# Refining a nanobody against a DUF4440 protein

The target was a DUF4440 domain-containing protein from Halioxenophilus aromaticivorans, possibly a single domain of it: MVQQVINAVEVATNQLDPHALGAMMADDVVIELNINMLGQQQVVSPNKDEYIEVLSQAWTHFEGYQYQRTETDIDLHEDRAVVRAKVRESMVINGQKVAGTSSEEVEIRLVGGEPKITHVVGFSSL

The starting binder was a 112-residue nanobody (VHH): EVQLVESGGGLVQAGGSLRLSCVASGITNSLYFMAWYRQPPGNERDWVATIFVSTTDYADSVKGRFTVSRDNAKNTLYLQMNSLEPEDTATYYCWDYLLQIWGQGTLVTVSS

The two are predicted to dock like this:
Amino acid sequence: MVQQVINAVEVATNQLDPHALGAMMADDVVIELNINMLGQQQVVSPNKDEYIEVLSQAWTHFEGYQYQRTETDIDLHEDRAVVRAKVRESMVINGQKVAGTSSEEVEIRLVGGEPKITHVVGFSSL
Amino acid sequence: EVQLVESGGGLVQAGGSLRLSCVASGITNSLYFMAWYRQPPGNERDWVATIFVSTTDYADSVKGRFTVSRDNAKNTLYLQMNSLEPEDTATYYCWDYLLQIWGQGTLVTVSS
Repeated sequence: MVQQVINAVEVATNQLDPHALGAMMADDVVIELNINMLGQQQVVSPNKDEYIEVLSQAWTHFEGYQYQRTETDIDLHEDRAVVRAKVRESMVINGQKVAGTSSEEVEIRLVGGEPKITHVVGFSSL
Repeated sequence: EVQLVESGGGLVQAGGSLRLSCVASGITNSLYFMAWYRQPPGNERDWVATIFVSTTDYADSVKGRFTVSRDNAKNTLYLQMNSLEPEDTATYYCWDYLLQIWGQGTLVTVSS
């Protein structure tokens, strides 16, 4: 079940499909994104709808997008799984090549009998 | 092509106010993750403020004096600057985090 969620997220992300990504997330998912860009660290905590909307807008401008987990660690507990991953991303935005790395920690729980992402902590540098 | 164009800069006396605008063209309803930066003469660009959807954050030096807002219908980001000080003199730029593009900049000069 956990590996199926991890795989579905990777497929949805590589296909730039925000609806498919949102299907893997609980409606009340807690999101924390730590972004280091242009010498400034920003911490943003969107709700699910805000997160999906932002991705849906950003992804319409990506060309040649690639998202690949380079390291994955899965820590199983009785009532949840904690997945830690390192990610490599690359794309073309407005004719400019952009590449970066990030790390994420994702918590997966059963929600209504289905495995869903319930917590995301992400760290990105660009 | 997508462009960000700032406007509203000018000469103002200390204690005065200005409102800067950043208009996105070539794209609609996309100003969800934006920032204002400023570059004082002879210096590097410094962060001023960020807006993510409805959440805003500010550099300590401008807290309480500057306010970021967004009008999605006009595809415009605003920076309201009150109680301006000579140290606020800079070229002000908007930045789109999602598209990783800068605007052209608008000059603000605050005289004593």

Residues are numbered sequentially along each chain, without an antibody numbering scheme. All structures and binding effects were computed, not measured.

The site combined a helical face, including target E50, V54, Q57 and H61, with strands carrying target I35, M37, Q42 and V44. The nanobody's CDR1 lay mainly against the helix, while CDR2 and CDR3 reached both surfaces. Framework residues covered target L38, Q40 and Q42. Each candidate made one change to the best design so far.

## N29D

For N29D in CDR1, predicted binding to the target was higher. The asparagine had only grazed target Q57, whereas the aspartate lay against target H61 and hydrogen-bonded to it. Binder Y97 also gained contact with target I35. A carboxylate is a good partner for a histidine's ring NH, which may explain the gain. The change was carried forward.

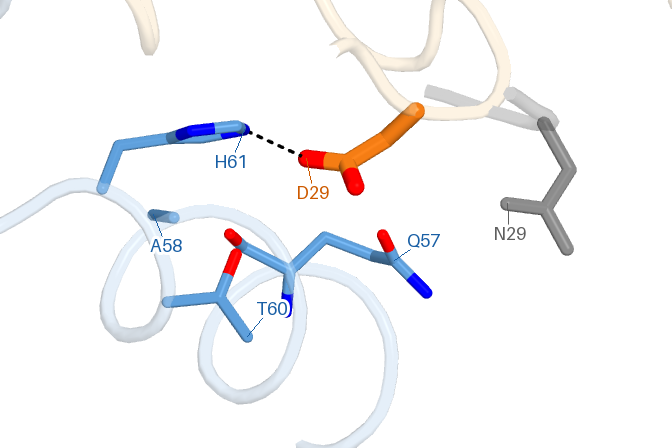
N29D near target Q57, A58, T60 and H61, with the old side chain gray, the new one orange and target residues blue. In every panel, a dashed line is a polar contact in that particular model; only those that persist from model to model count as bonds in the text.

## F52W

With F52W in CDR2, predicted binding fell. The phenylalanine had rested on a nonpolar patch formed by target V44, P46 and V54. The tryptophan variant could not be placed reliably on the target, so its contacts offered no explanation. F52 stayed.

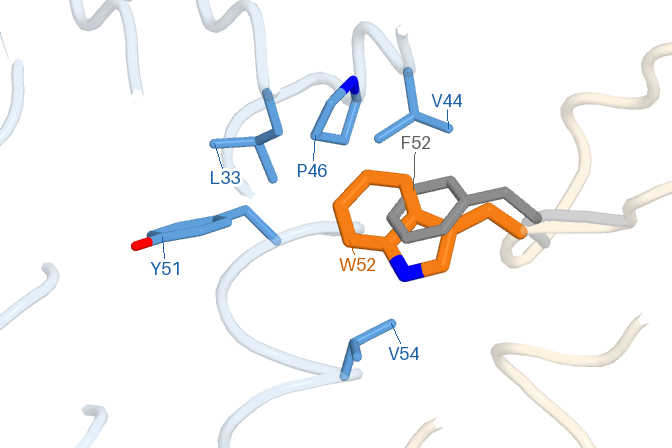
F52W with target L33, V44, P46, Y51 and V54.

## D57L

D57L, also in CDR2, pushed predicted binding upward. The aspartate had scarcely reached target Q42, but the leucine packed against it, and binder S54 gained a hydrogen bond to target E50. Glutamine has a nonpolar stem beneath its amide, and leucine could plausibly cover it without the cost of stripping water from a charge. L57 was kept alongside D29.

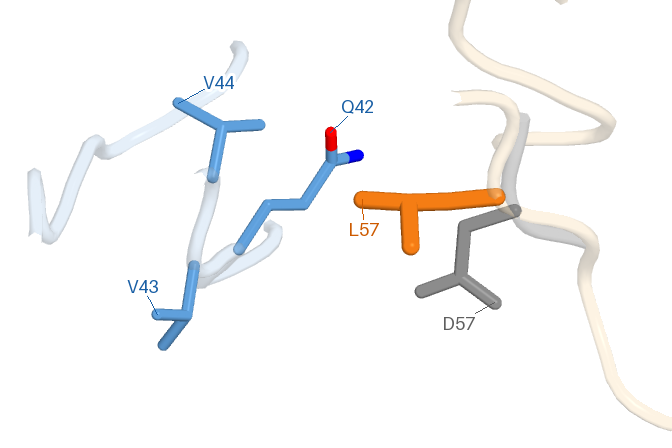
D57L beside target Q42, V43 and V44.

## L99W

The L99W variant, altered in CDR3, was predicted to bind the target more weakly. Leucine had packed on target H61. Tryptophan kept that contact and reached target N94, while binder D29 settled against target Q57. These added contacts did not account for the loss, a reminder that touching more of a target need not help. L99 was retained.

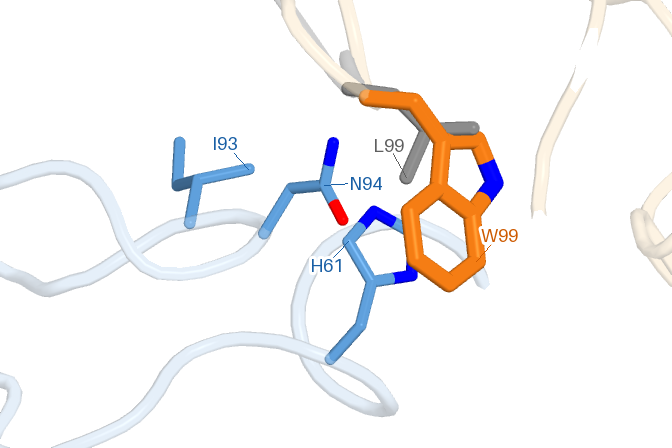
L99W with target H61, I93 and N94.

## L57K

The L57K variant was expected to associate less readily than the best design so far. Lysine gave up the packing on target Q42 and instead hydrogen-bonded to the backbone of target V43. An exposed bond from a flexible, charged side chain competes with water, and it was probably a poor exchange for the leucine's packing. L57 stayed.

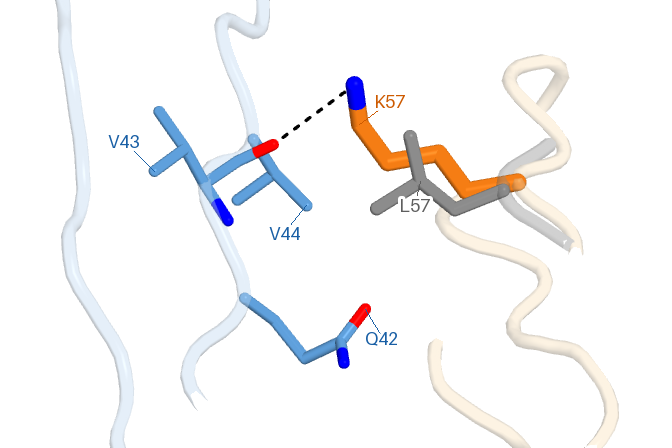
L57K beside target Q42, V43 and V44.

## D29N

For D29N, which restored the starting residue, computed binding was lower. In this comparison the aspartate merely brushed target Q57, and the asparagine made no lasting contact. The preference for aspartate thus held in both directions, although its bond to target H61 did not appear in every model. D29 was retained.

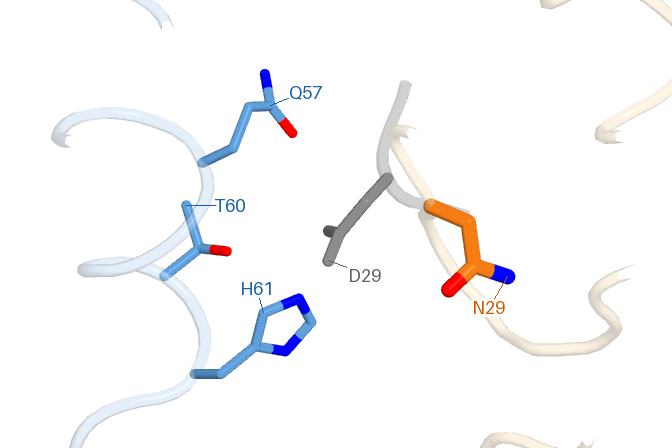
D29N near target Q57, T60 and H61.

## F52W, with L57 present

With F52W now placed in the design carrying L57, predicted binding fell. This time the model showed tryptophan keeping the phenylalanine's contacts with target V44, P46 and V54 and extending to target L33, E50 and Y51. The wider reach brought no benefit, perhaps because the larger ring fitted the patch awkwardly. F52 stayed.

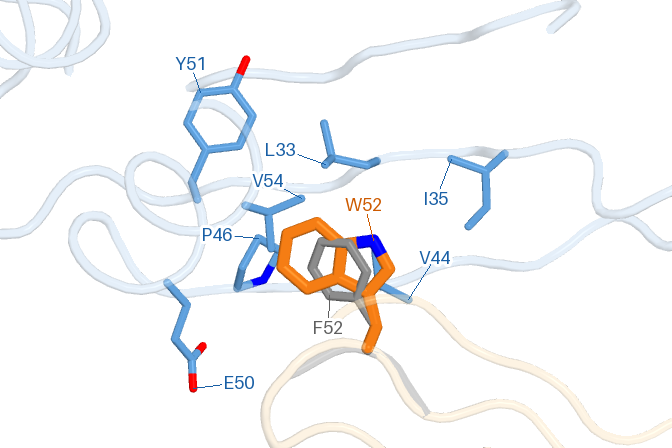
F52W among target L33, I35, V44, P46, E50, Y51 and V54.

## F52P

F52P pushed computed binding downward. Proline touched only target V44, leaving P46 and V54 of the same patch. Binder F33 lost target M37 and picked up target V44 and V54. The backbone of binder S30 gained a hydrogen bond to target Q57, but binder S54 lost its bond to target E50.

Proline is short and constrains the backbone, so it may have both underfilled the patch and disturbed CDR2. Phenylalanine, preferred over a larger and a smaller residue, was kept.

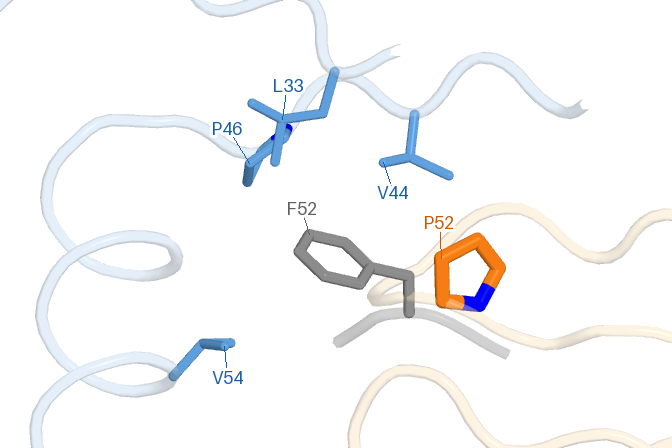
F52P with target L33, V44, P46 and V54.

## S54N

The S54N variant was predicted to bind about as well as the best design so far. At this CDR2 position, serine and asparagine each hydrogen-bonded to target E50. Either a hydroxyl or an amide can donate to a carboxylate, so the two seemed interchangeable here. S54 was left in place.

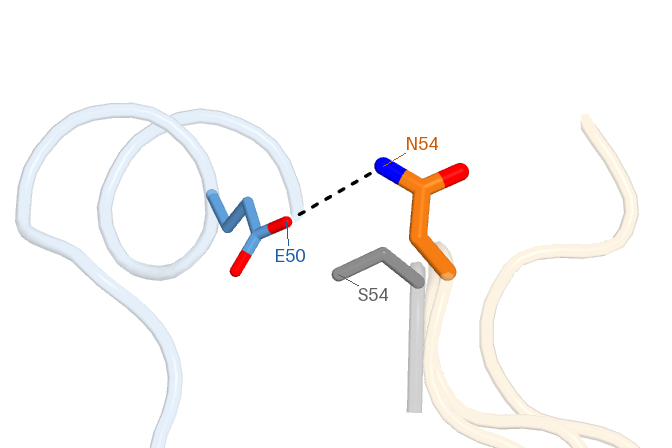
S54N beside target E50.

## S30T

The S30T variant, altered in CDR1, was expected to associate about as readily as the best design so far. Both residues only skimmed target Q57, and threonine's extra methyl group apparently found nothing useful to cover. S30 stayed.

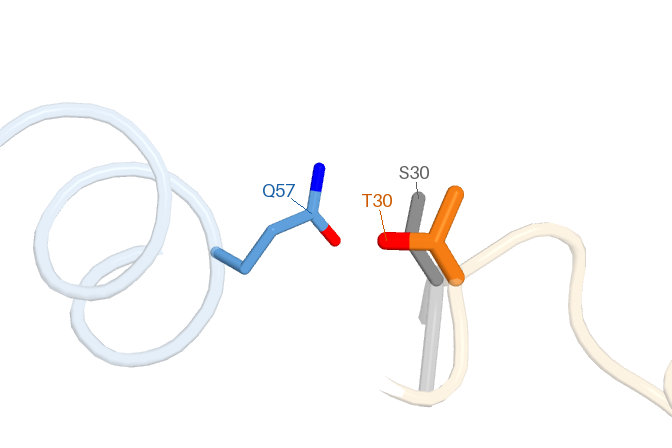
S30T near target Q57.

## D29M

For D29M, predicted binding was lower. Methionine, like aspartate in this comparison, made only glancing contact with target Q57, so the contacts did not explain the difference. Since both neutral residues tried here fared worse than aspartate, the negative charge may have mattered, possibly through target H61. D29 was retained.

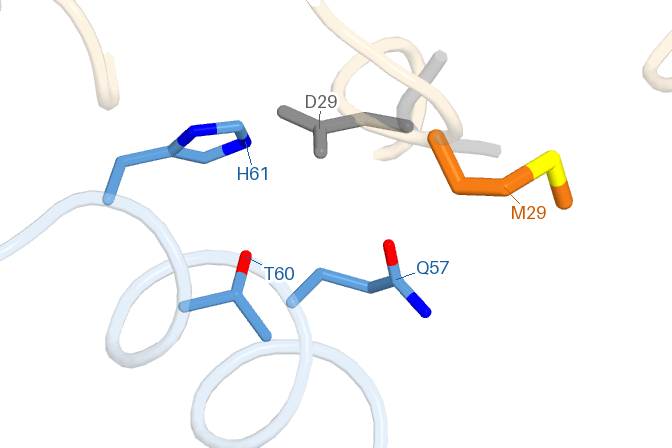
D29M near target Q57, T60 and H61.

## Y32L

With Y32L in CDR1, predicted binding rose. In the best design so far, tyrosine had lain on target E53 and Q57. Leucine kept both and also packed on target V54, while binder D29 came to rest against target Q57. A compact, branched side chain may have nestled against the helix more easily than a broad ring. L32 was carried forward with D29 and L57.

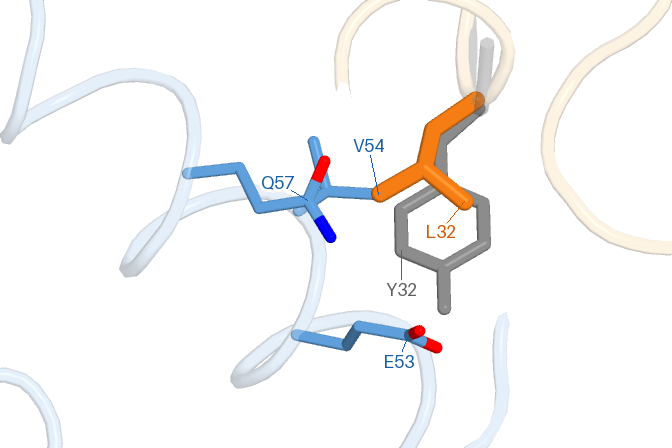
Y32L against target E53, V54 and Q57.

## L57D

L57D, a return to the starting residue, pushed predicted binding downward. The packing on target Q42 disappeared, and aspartate found no stable partner. Binder Y97 also lost a hydrogen bond to the backbone of target L126. Leucine had now outperformed both an acidic and a basic residue, suggesting that this position favored nonpolar packing. L57 stayed.

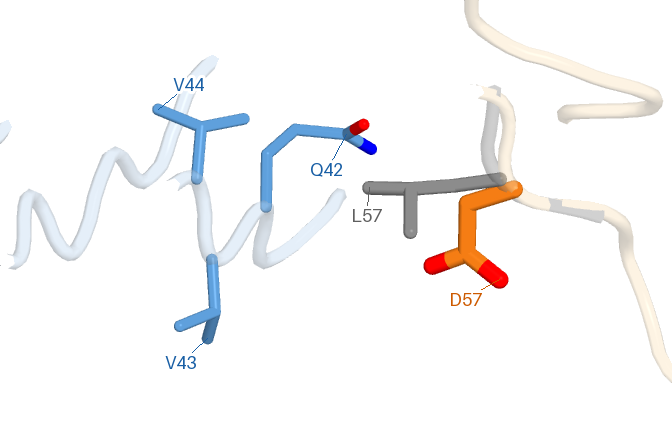
L57D beside target Q42, V43 and V44.

## Y97F

The Y97F variant, altered in CDR3, was predicted to bind with little difference in strength. Tyrosine had packed on target I35, M37 and L126 and hydrogen-bonded to the L126 backbone. Phenylalanine kept only the M37 contact. Binder W47 and T50 gained contact with target M37, while binder F33 lost it and binder T50 lost its bond to target Q42.

The hydroxyl therefore seemed dispensable, perhaps because the repacking offset its loss. With no clear gain, Y97 was retained.

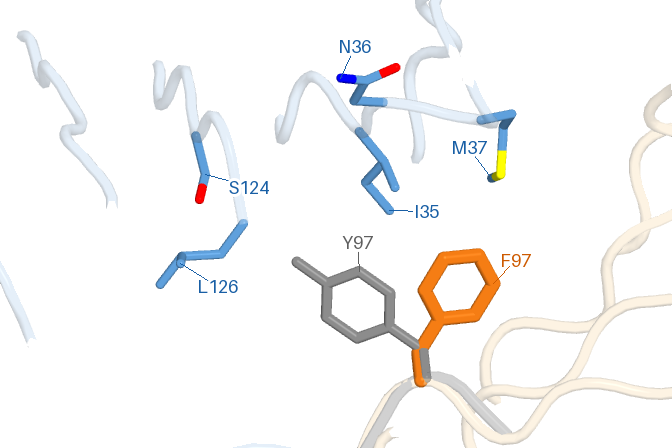
Y97F with target I35, N36, M37, S124 and L126.

## Q100M

The Q100M variant, also altered in CDR3, was expected to associate more readily than the best design so far. The backbone hydrogen bond to target Q96 survived, and methionine added packing on target I93 and V98. Binder Y97 gained a bond to target Q42 but lost its contact with target I35 and its bond to target L126. Binder Y37 lost a bond to the backbone of target M37.

Methionine is similar to glutamine in length but nonpolar, and covering these hydrophobic strand residues probably outweighed the losses. M100 was carried forward.

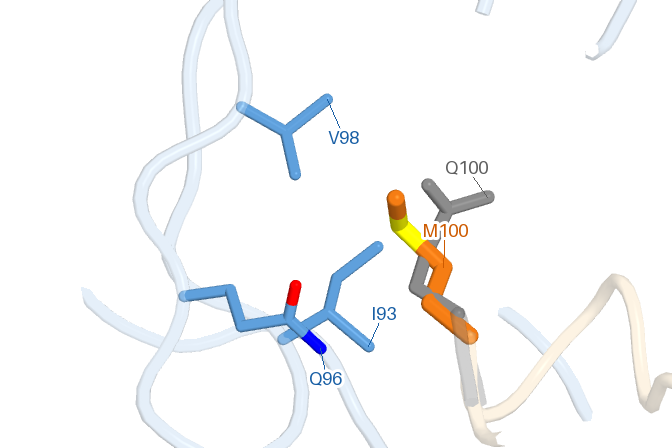
Q100M with target I93, Q96 and V98.

## L32F

For L32F, computed binding was lower. Both side chains packed on target E53, V54 and Q57, so contacts alone did not separate them. Leucine had now been preferred to both tyrosine and phenylalanine, which pointed to ring bulk or shape, more than tyrosine's hydroxyl, as the likely drawback. L32 stayed.

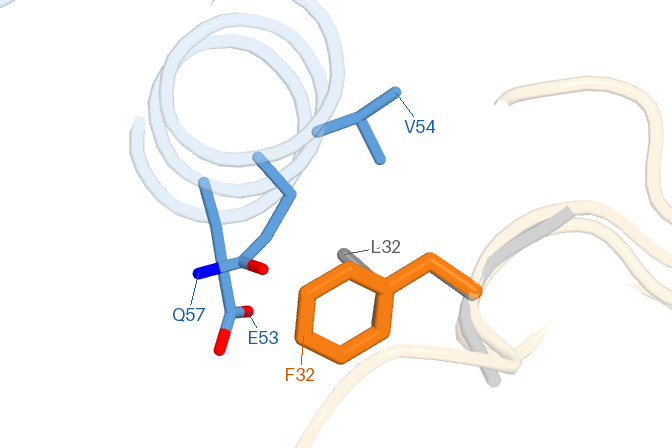
L32F against target E53, V54 and Q57.

## The resulting design

The best design overall was N29D+Y32L+D57L+Q100M: EVQLVESGGGLVQAGGSLRLSCVASGITDSLLFMAWYRQPPGNERDWVATIFVSTTLYADSVKGRFTVSRDNAKNTLYLQMNSLEPEDTATYYCWDYLLMIWGQGTLVTVSS

It was predicted to bind far better than the starting nanobody, and its interface was modelled with confidence.

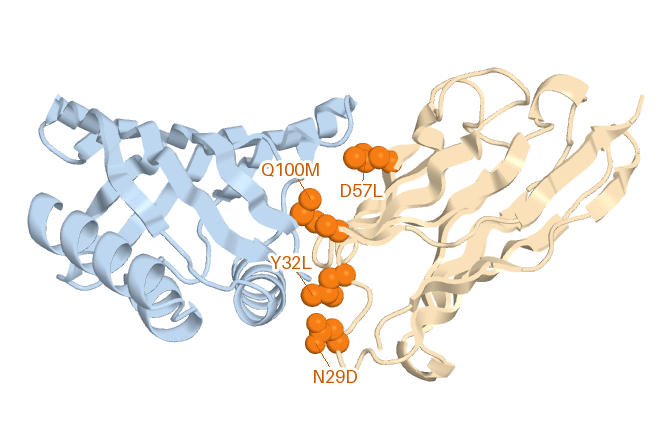
The whole final complex, with the target pale blue, the binder pale orange and side chains that differ from the start as orange spheres.

## What this target wants from a binder

The predictions favored well-fitted nonpolar side chains at four binder positions: leucine at 32 against target E53, V54 and Q57; phenylalanine at 52 on target V44, P46 and V54; leucine at 57 over target Q42; and methionine at 100 on target I93 and V98. Near target H61, they favored aspartate at binder 29 and leucine at binder 99.

They tolerated serine or asparagine at binder 54 as a donor to target E50, serine or threonine at binder 30, and tyrosine or phenylalanine at binder 97 on target M37. Binder Y37, W95 and W102 covered target L38, and binder W47 and T50 met target Q42, but these positions were never varied.

In the binder, the predictions argued against aromatic rings at 32, tryptophan at 52 or 99, proline at 52, aspartate or lysine at 57, and asparagine or methionine at 29. Suitable shape and chemistry appeared to matter more than reaching additional target residues.